# Designing a minibinder for the ATP synthase epsilon chain

The target is the ATP synthase epsilon chain of Wigglesworthia glossinidia brevipalpis. The site is a surface of β-strands and their adjoining loops.

Target sequence: MNNKFYQLTVISAENFIFSNLVKKSNITGSEGNLGILPGHAPLITKIKPGLIHIISSKNIEEYIYLSGGILEINSNVVTVLADTAIRGKEIDEKKAIESKKNAEELILKSKERHEYIRAVIELSKAIAKLRVCKLSNK

Starting binder, 78 residues in two helices: SEAKEKKLRKELRKVNAKFAPAFRKARKELFKPAHKLEAGKATEETPEEFRKALSDFSDVLSPYEEEVRKVKEAVAKQ

The two are predicted to dock like this:
């Protein structure tokens, strides 16, 4: 029962992103941080735009952008199922800056609540991508 | 209090039982395309299958989380 590691898998709709033994991970988003250690209680929850910070069993740190999705924790197996997931070093920073600018303009122009909400979500995604870029650069 | 915790656990078990069949079905439909992606067996249809299943799972999860919230609030007031 004394596990120092758990299995973490990150899958997006377009591709398989990550699967390895990790010491811990932290998922951040608009609702705050969720720290995941070995032995974490079972959980199924929605993920909002943000990132996952991973410390592997070999002490390698990695940041992955998450557009949102579902997190499942069960019996030392953690699965992240995301619409889009991008490793931090693969994020196109210039496109993320442009997306942020476009979302900010849409928020100012929005006439209806659903347009406003959609633009705020896109802004959150762009901000998360930029943060992951910054954290991933040396 | 212990009395409130005991009542909370009992009420949450009822909510979990109510939603268990929907969760099992939604999870099965999501993990089918997820396993294809993990195994390197995805087809051109797999991303759409995954996204639809993810949306369907989220639709089950939303009302579940709302009922959990309501139970916690109701027990806290009693």
């Amino acid at each position: 029962m004394n596990n120092k590691f758990y299995q973490l898998t990150v899958i997006s709709a377009e591709n398989f992103i990550f699967s390895n033994l990790v010491k811990k991970s932290n998922i951040t988003g608009s609702e705050g941080n969720l720290g995941i250690l070995p032995g974490h209680a079972p959980l199924i929850t929605k993920i909002k735009p943000g990132l996952i910070h991973i410390i592997s069993s070999k002490n390698i740190e990695e940041y992955i952008y998450l557009s949102g999705g579902i997190l499942e924790i069960n019996s030392n197996v953690v699965t992240v199922l995301a619409d889009t997931a991008i490793r931090g070093k693969e994020i196109d920073e210039k496109k993320a800056i442009e997306s942020k600018k476009n979302a900010e303009e849409l928020i100012l122009k929005s006439k209806e609540r659903h347009e406003y909400i959609r633009a705020v979500i896109e802004l959150s995604k762009a901000i998360a991508k930029l943060r992951v870029c910054k954290l991933s650069n040396k | 209090s212990e009395a409130k915790e005991k009542k909370l656990r009992k009420e949450l078990r009822k909510v979990n039982a109510k939603f268990a069949p929907a969760f099992r079905k939604a999870r099965k439909e999501l993990f089918k395309p997820a396993h294809k992606l993990e195994a390197g067996k995805a087809t051109e249809e797999t991303p759409e299958e995954f996204r639809k299943a993810l949306s369907d799972f989220s639709d089950v999860l939303s009302p579940y989380e709302e009922e959990v919230r309501k139970v916690k609030e109701a027990v806290a007031k009693q």

The target's strands present hydrophobic I11, F16, I44, I70 and L81 alongside polar T45, K46 and E72, while its loops contribute A13, G69 and acidic E14 and D83. All structures and outcomes here are predictions, with no affinity measurements behind them.

Mutations are always in the binder. Each mutant is compared with the parent sequence, meaning the best design so far.

## L54S

Problem: What happens when serine replaces L54 in helix 2?

Solution: Predicted affinity falls sharply. Binder L54 nestles against target G69, I70, L81, A82 and D83, whereas the serine mutant cannot be placed reliably on the target. A small polar side chain probably leaves this largely hydrophobic patch unfilled. The parent sequence stands.

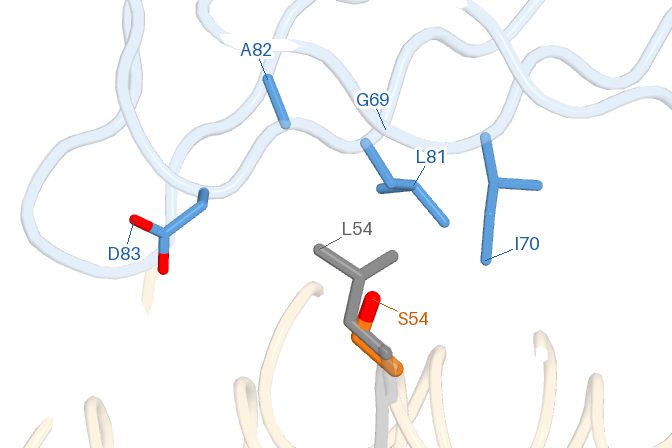
L54S beside target G69, I70, L81, A82 and D83, with the old side chain gray, the new one orange and target residues blue. These views use one predicted model apiece and draw its polar contacts as dashes; the discussion ignores those that don't recur across predictions.

## R51E

Problem: How does R51E, a charge reversal in helix 2, fare?

Solution: It is predicted to impair binding severely. Binder R51 touches target A13 and forms salt bridges with E14 and D83. With glutamate, no dependable complex emerges, plausibly because attraction to these acidic loops turns into repulsion. Arginine stays.

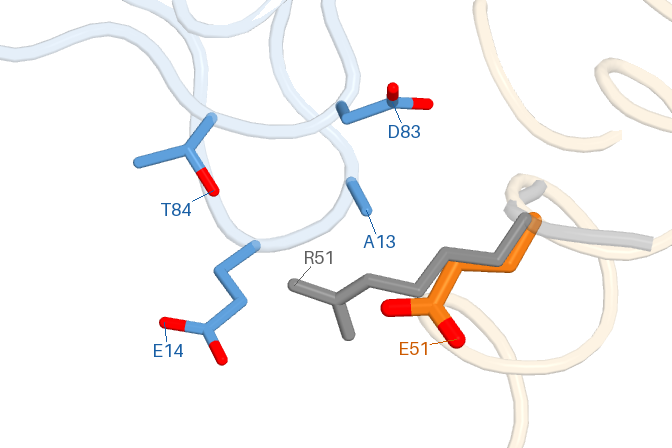
R51E near target A13, E14 and D83.

## N16D+E29K+F31I+L37G

Problem: What do these four helix 1 mutations do together?

Solution: The mutant is inferior by the score and is dropped. Binder F31 covers target T79 and L81, and binder L37 meets target I11, A13 and N15; neither replacement keeps a lasting contact. Positions 16 and 29 have none before or after.

Binder R27 and L30 also lose packing against target E72 and L81, respectively, although binder F23 and A34 gain contacts. Reduced hydrophobic coverage is a likely cause, but no single mutation can be blamed.

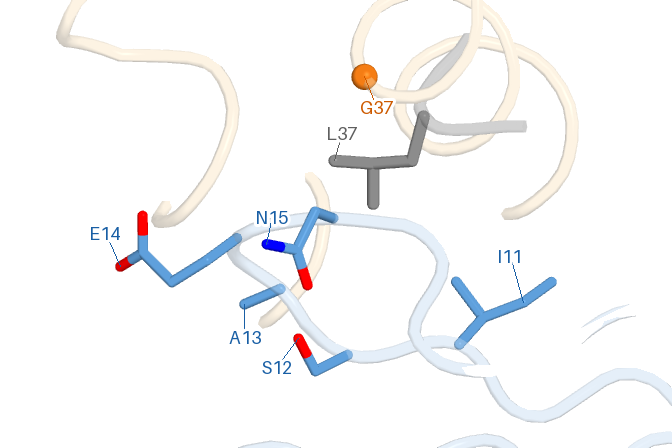
L37G beside target residues I11 through N15.

## F23I+F31I+L37A+E38A

Problem: How does this helix 1 combination compare with the parent sequence?

Solution: Predicted affinity falls steeply, and the set is discarded. Binder I31 loses the phenylalanine's contacts with target T79 and L81, and binder A37 only grazes target I11, S12 and F16. Binder A38 still meets target F16, while binder I23 brushes target I44. Smaller side chains may cover the strands too thinly, though their individual effects cannot be separated here.

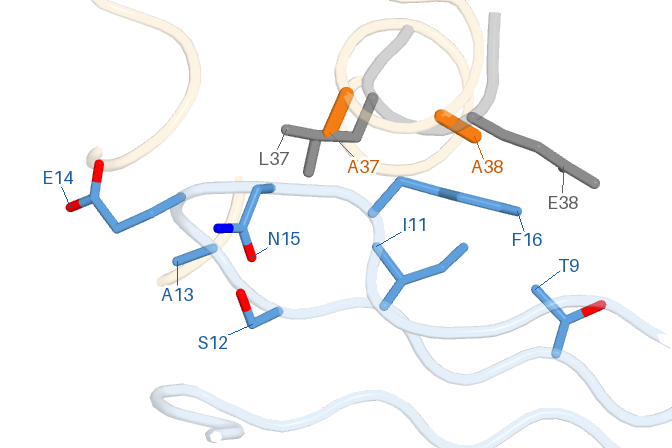
L37A+E38A with target T9 and I11 through F16.

## P47W

Problem: What follows from tryptophan at position 47 in helix 2?

Solution: The mutant is far inferior by the score. Binder P47 rests against the target loop at A13 and E14, but with tryptophan the binding arrangement is uncertain. The large indole may not fit where the compact proline ring does. Proline is retained.

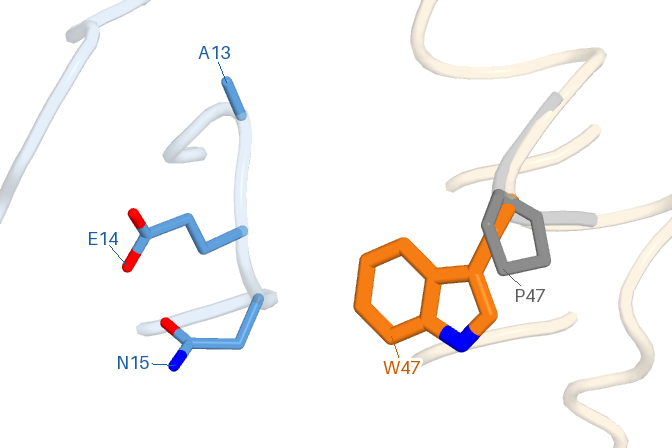
P47W near target A13, E14 and N15, with the old binder laid onto the new pose.

## E38A

Problem: What does E38A in helix 1 do alone?

Solution: It is predicted to impair binding and is not kept. Binder E38 lies against target F16, whereas alanine meets target I11 instead. Binder L37 also loses target N15, and binder P47 and R51 lose packing against target E14. This suggests that position 38 needs some length to hold this edge of the interface in place.

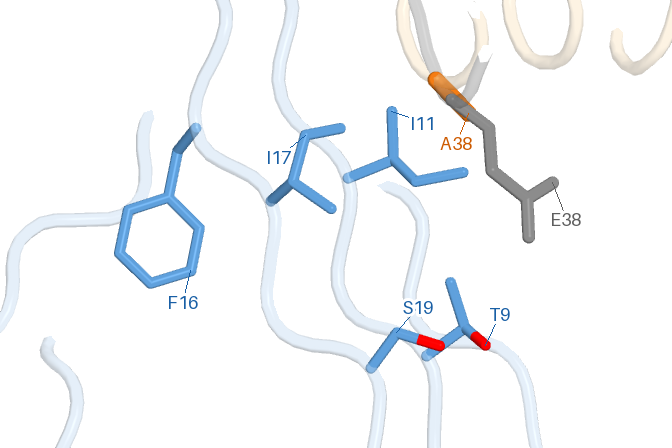
E38A near target T9, I11 and F16.

## L61W

Problem: Does predicted affinity rise or fall with L61W in helix 2?

Solution: It falls. Binder L61 spans target I44, T45 and K46, while tryptophan keeps T45 and K46 but loses I44. Helix 1 contacts shift too: binder F31 gains packing against target E72 as binder R27 loses it. The bulky ring may force a less favorable seating, and leucine stays.

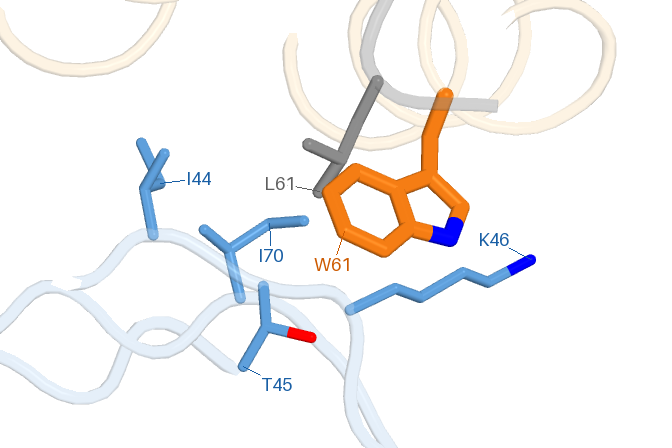
L61W beside target I44, T45, K46 and I70.

## F23I

Problem: What does F23I in helix 1 do alone?

Solution: Predicted affinity rises, and this mutant becomes the parent sequence. Binder F23 has no persistent target contact, whereas isoleucine lightly touches target I44. A branched aliphatic group may suit that hydrophobic neighbor, but the touch is faint and binder L61 loses target T45, so contacts do not fully explain the gain. The earlier combination containing F23I concealed its benefit.

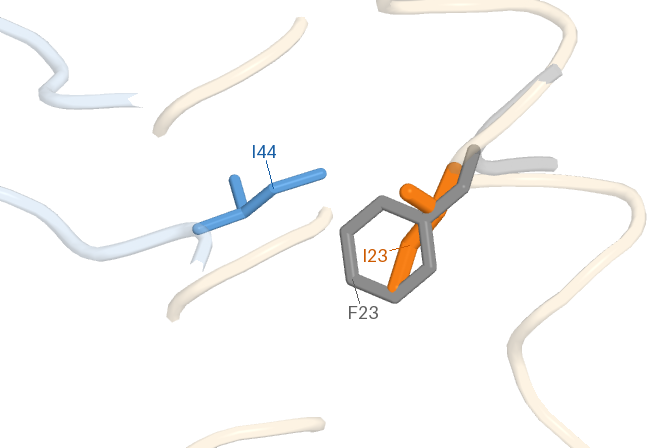
F23I near target I44.

## E38K

Problem: How does E38K, a charge reversal in helix 1, fare?

Solution: It is predicted to improve binding and joins F23I in the parent sequence. Lysine keeps the contact with target F16 and also reaches target T9. With alanine ranking below glutamate and lysine above it, side-chain reach is a reasonable explanation. No new salt bridge appears.

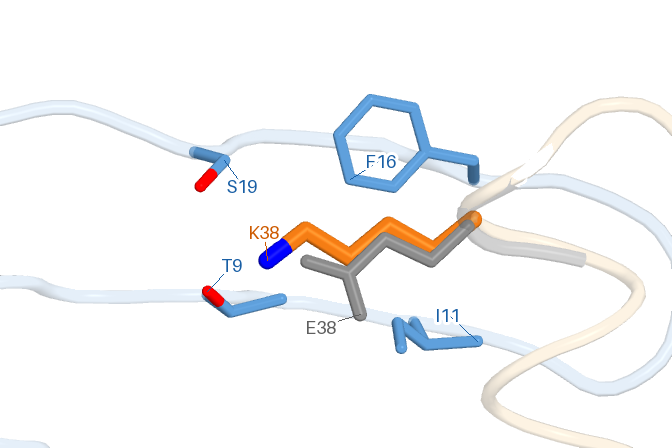
E38K near target T9, I11, F16 and S19.

## L37I+F50E+R51K+L54T

Problem: What results from these mutations across both helices?

Solution: The mutant is far inferior by the score and is set aside. It has no trustworthy modelled position on the target. In the parent sequence, binder L37, F50 and L54 cover a surface including target I11, A13, I70 and L81, while binder R51 pairs with the acidic loops. Putting charge at 50 and a small polar group at 54 probably disrupts that hydrophobic core, although no mutation is isolated.

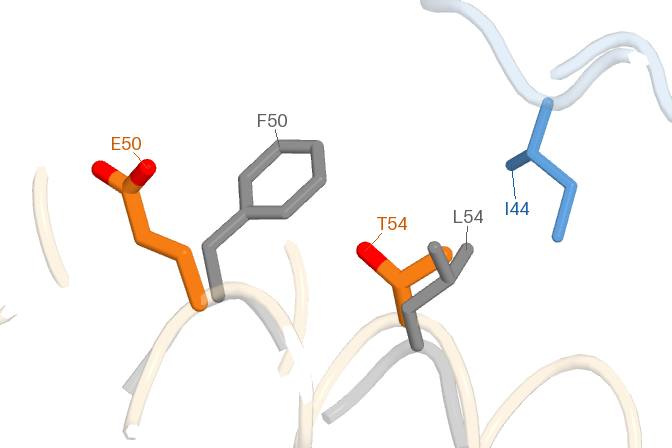
L54T+F50E with target I44, the old binder laid onto the new pose.

## P47I

Problem: What follows from isoleucine at position 47 in helix 2?

Solution: Predicted affinity falls, so proline remains. Where proline contacts target A13 and E14, isoleucine merely skims A13. Binder L37, K38 and F50 also lose target A13, F16 and I11, respectively. Together with P47W, this suggests that proline's compact shape or backbone constraint helps seat the region.

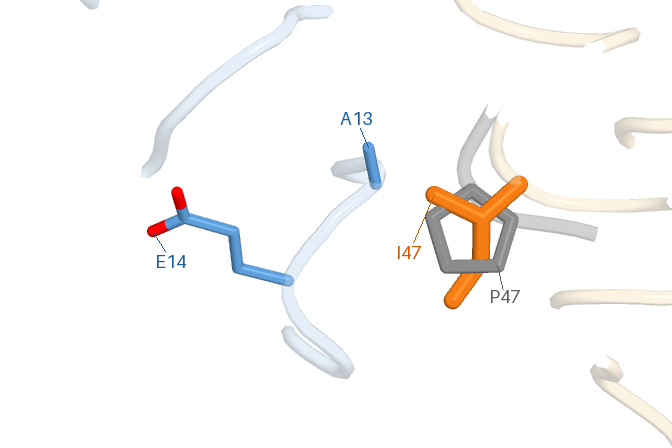
P47I beside target A13 and E14.

## V71A

Problem: What happens when alanine replaces V71 in helix 2?

Solution: Predicted affinity is essentially unchanged, and the parent sequence stands. Neither side chain engages the target consistently, which probably explains the tolerance. Elsewhere, binder E65 gains packing against target K46, while binder P47 and L54 lose target A13 and A82, respectively.

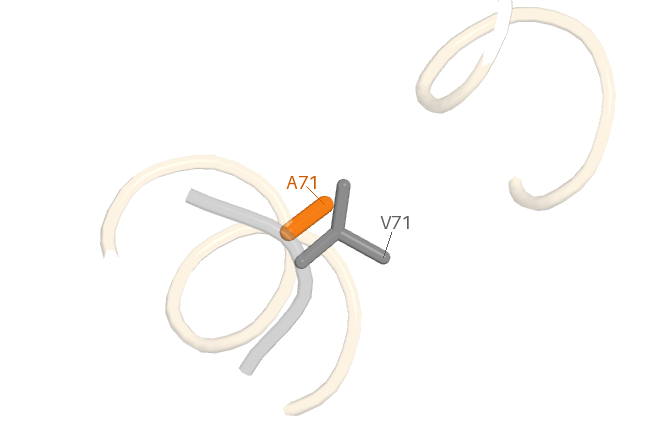
V71A, with no target residue close enough to be drawn.

## H35N+L37I+F57L+V71A

Problem: How does this set, spread over both helices, compare?

Solution: It is slightly superior by the score, and all four mutations are carried forward. Binder I37 keeps the leucine's contacts with target I11, A13 and N15 and adds F16. Binder L57 keeps target I70 but gives up I44, against which binder I23 now settles. Positions 35 and 71 remain without stable target contacts.

Binder F31 and S58 also gain target E72 and K46, respectively, while binder R51 and L61 lose some packing. Redistributed hydrophobic contact may account for the small gain, but the credit belongs to the set.

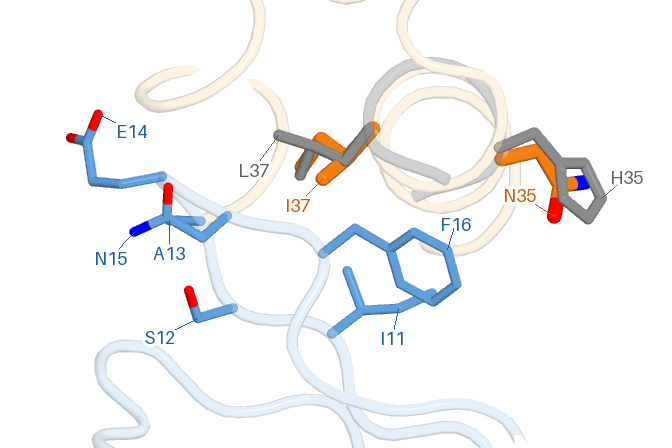
L37I+H35N with target residues I11 through F16.

## L54M

Problem: What happens when methionine replaces L54 in helix 2?

Solution: The mutant is about level by the score, so leucine stays. Methionine retains target G69, L81 and A82 but loses I70 and D83. Among other shifts, binder L30 picks up target I70, perhaps compensating. Set beside L54S, this suggests that the position needs hydrophobic bulk but allows some variation in shape.

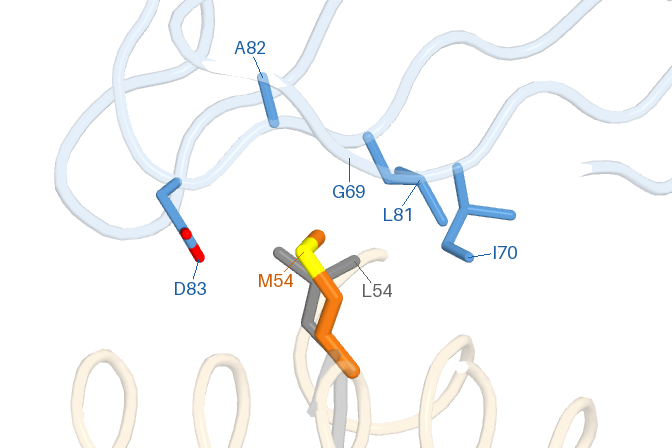
L54M beside target G69, I70, L81, A82 and D83.

## F23I+H35N+L37I+E38K+F57L+V71A

The best design overall carries these six mutations. It is far superior to the start by the score, and its interface is predicted with confidence.

Final sequence: SEAKEKKLRKELRKVNAKFAPAIRKARKELFKPANKIKAGKATEETPEEFRKALSDLSDVLSPYEEEVRKAKEAVAKQ

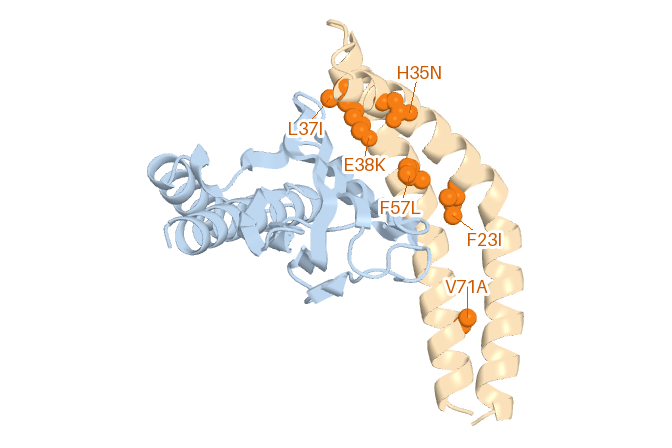
The final complex, with the target pale blue, the binder pale orange and side chains that differ from the start as orange spheres.

The predictions favor a hydrophobic center, with binder F50 over target I11, A13 and L81, and leucine or methionine at 54 beside target G69 and L81. Binder L30 and F31 add cover over target L81, while binder I23, L57 and L61 supply aliphatic surface around target I44 and I70. Near target A13 and F16, the favored designs have leucine or isoleucine at 37, a long side chain such as lysine at 38, and proline at 47.

Around this center, the predictions favor arginine at 51, facing target E14 and D83. The best design also keeps a salt bridge from binder R27 to target E72 and hydrogen bonds from binder S62 and E65 to target K46 and T45, though no mutant tests these directly.

The predictions argue against a small polar residue at 54, negative charge at 51, bulkier residues at 47, tryptophan at 61 and alanine at 38. Shrinking 31 and 37 or charging 50 also looks unfavorable, though that evidence comes only from combined mutations.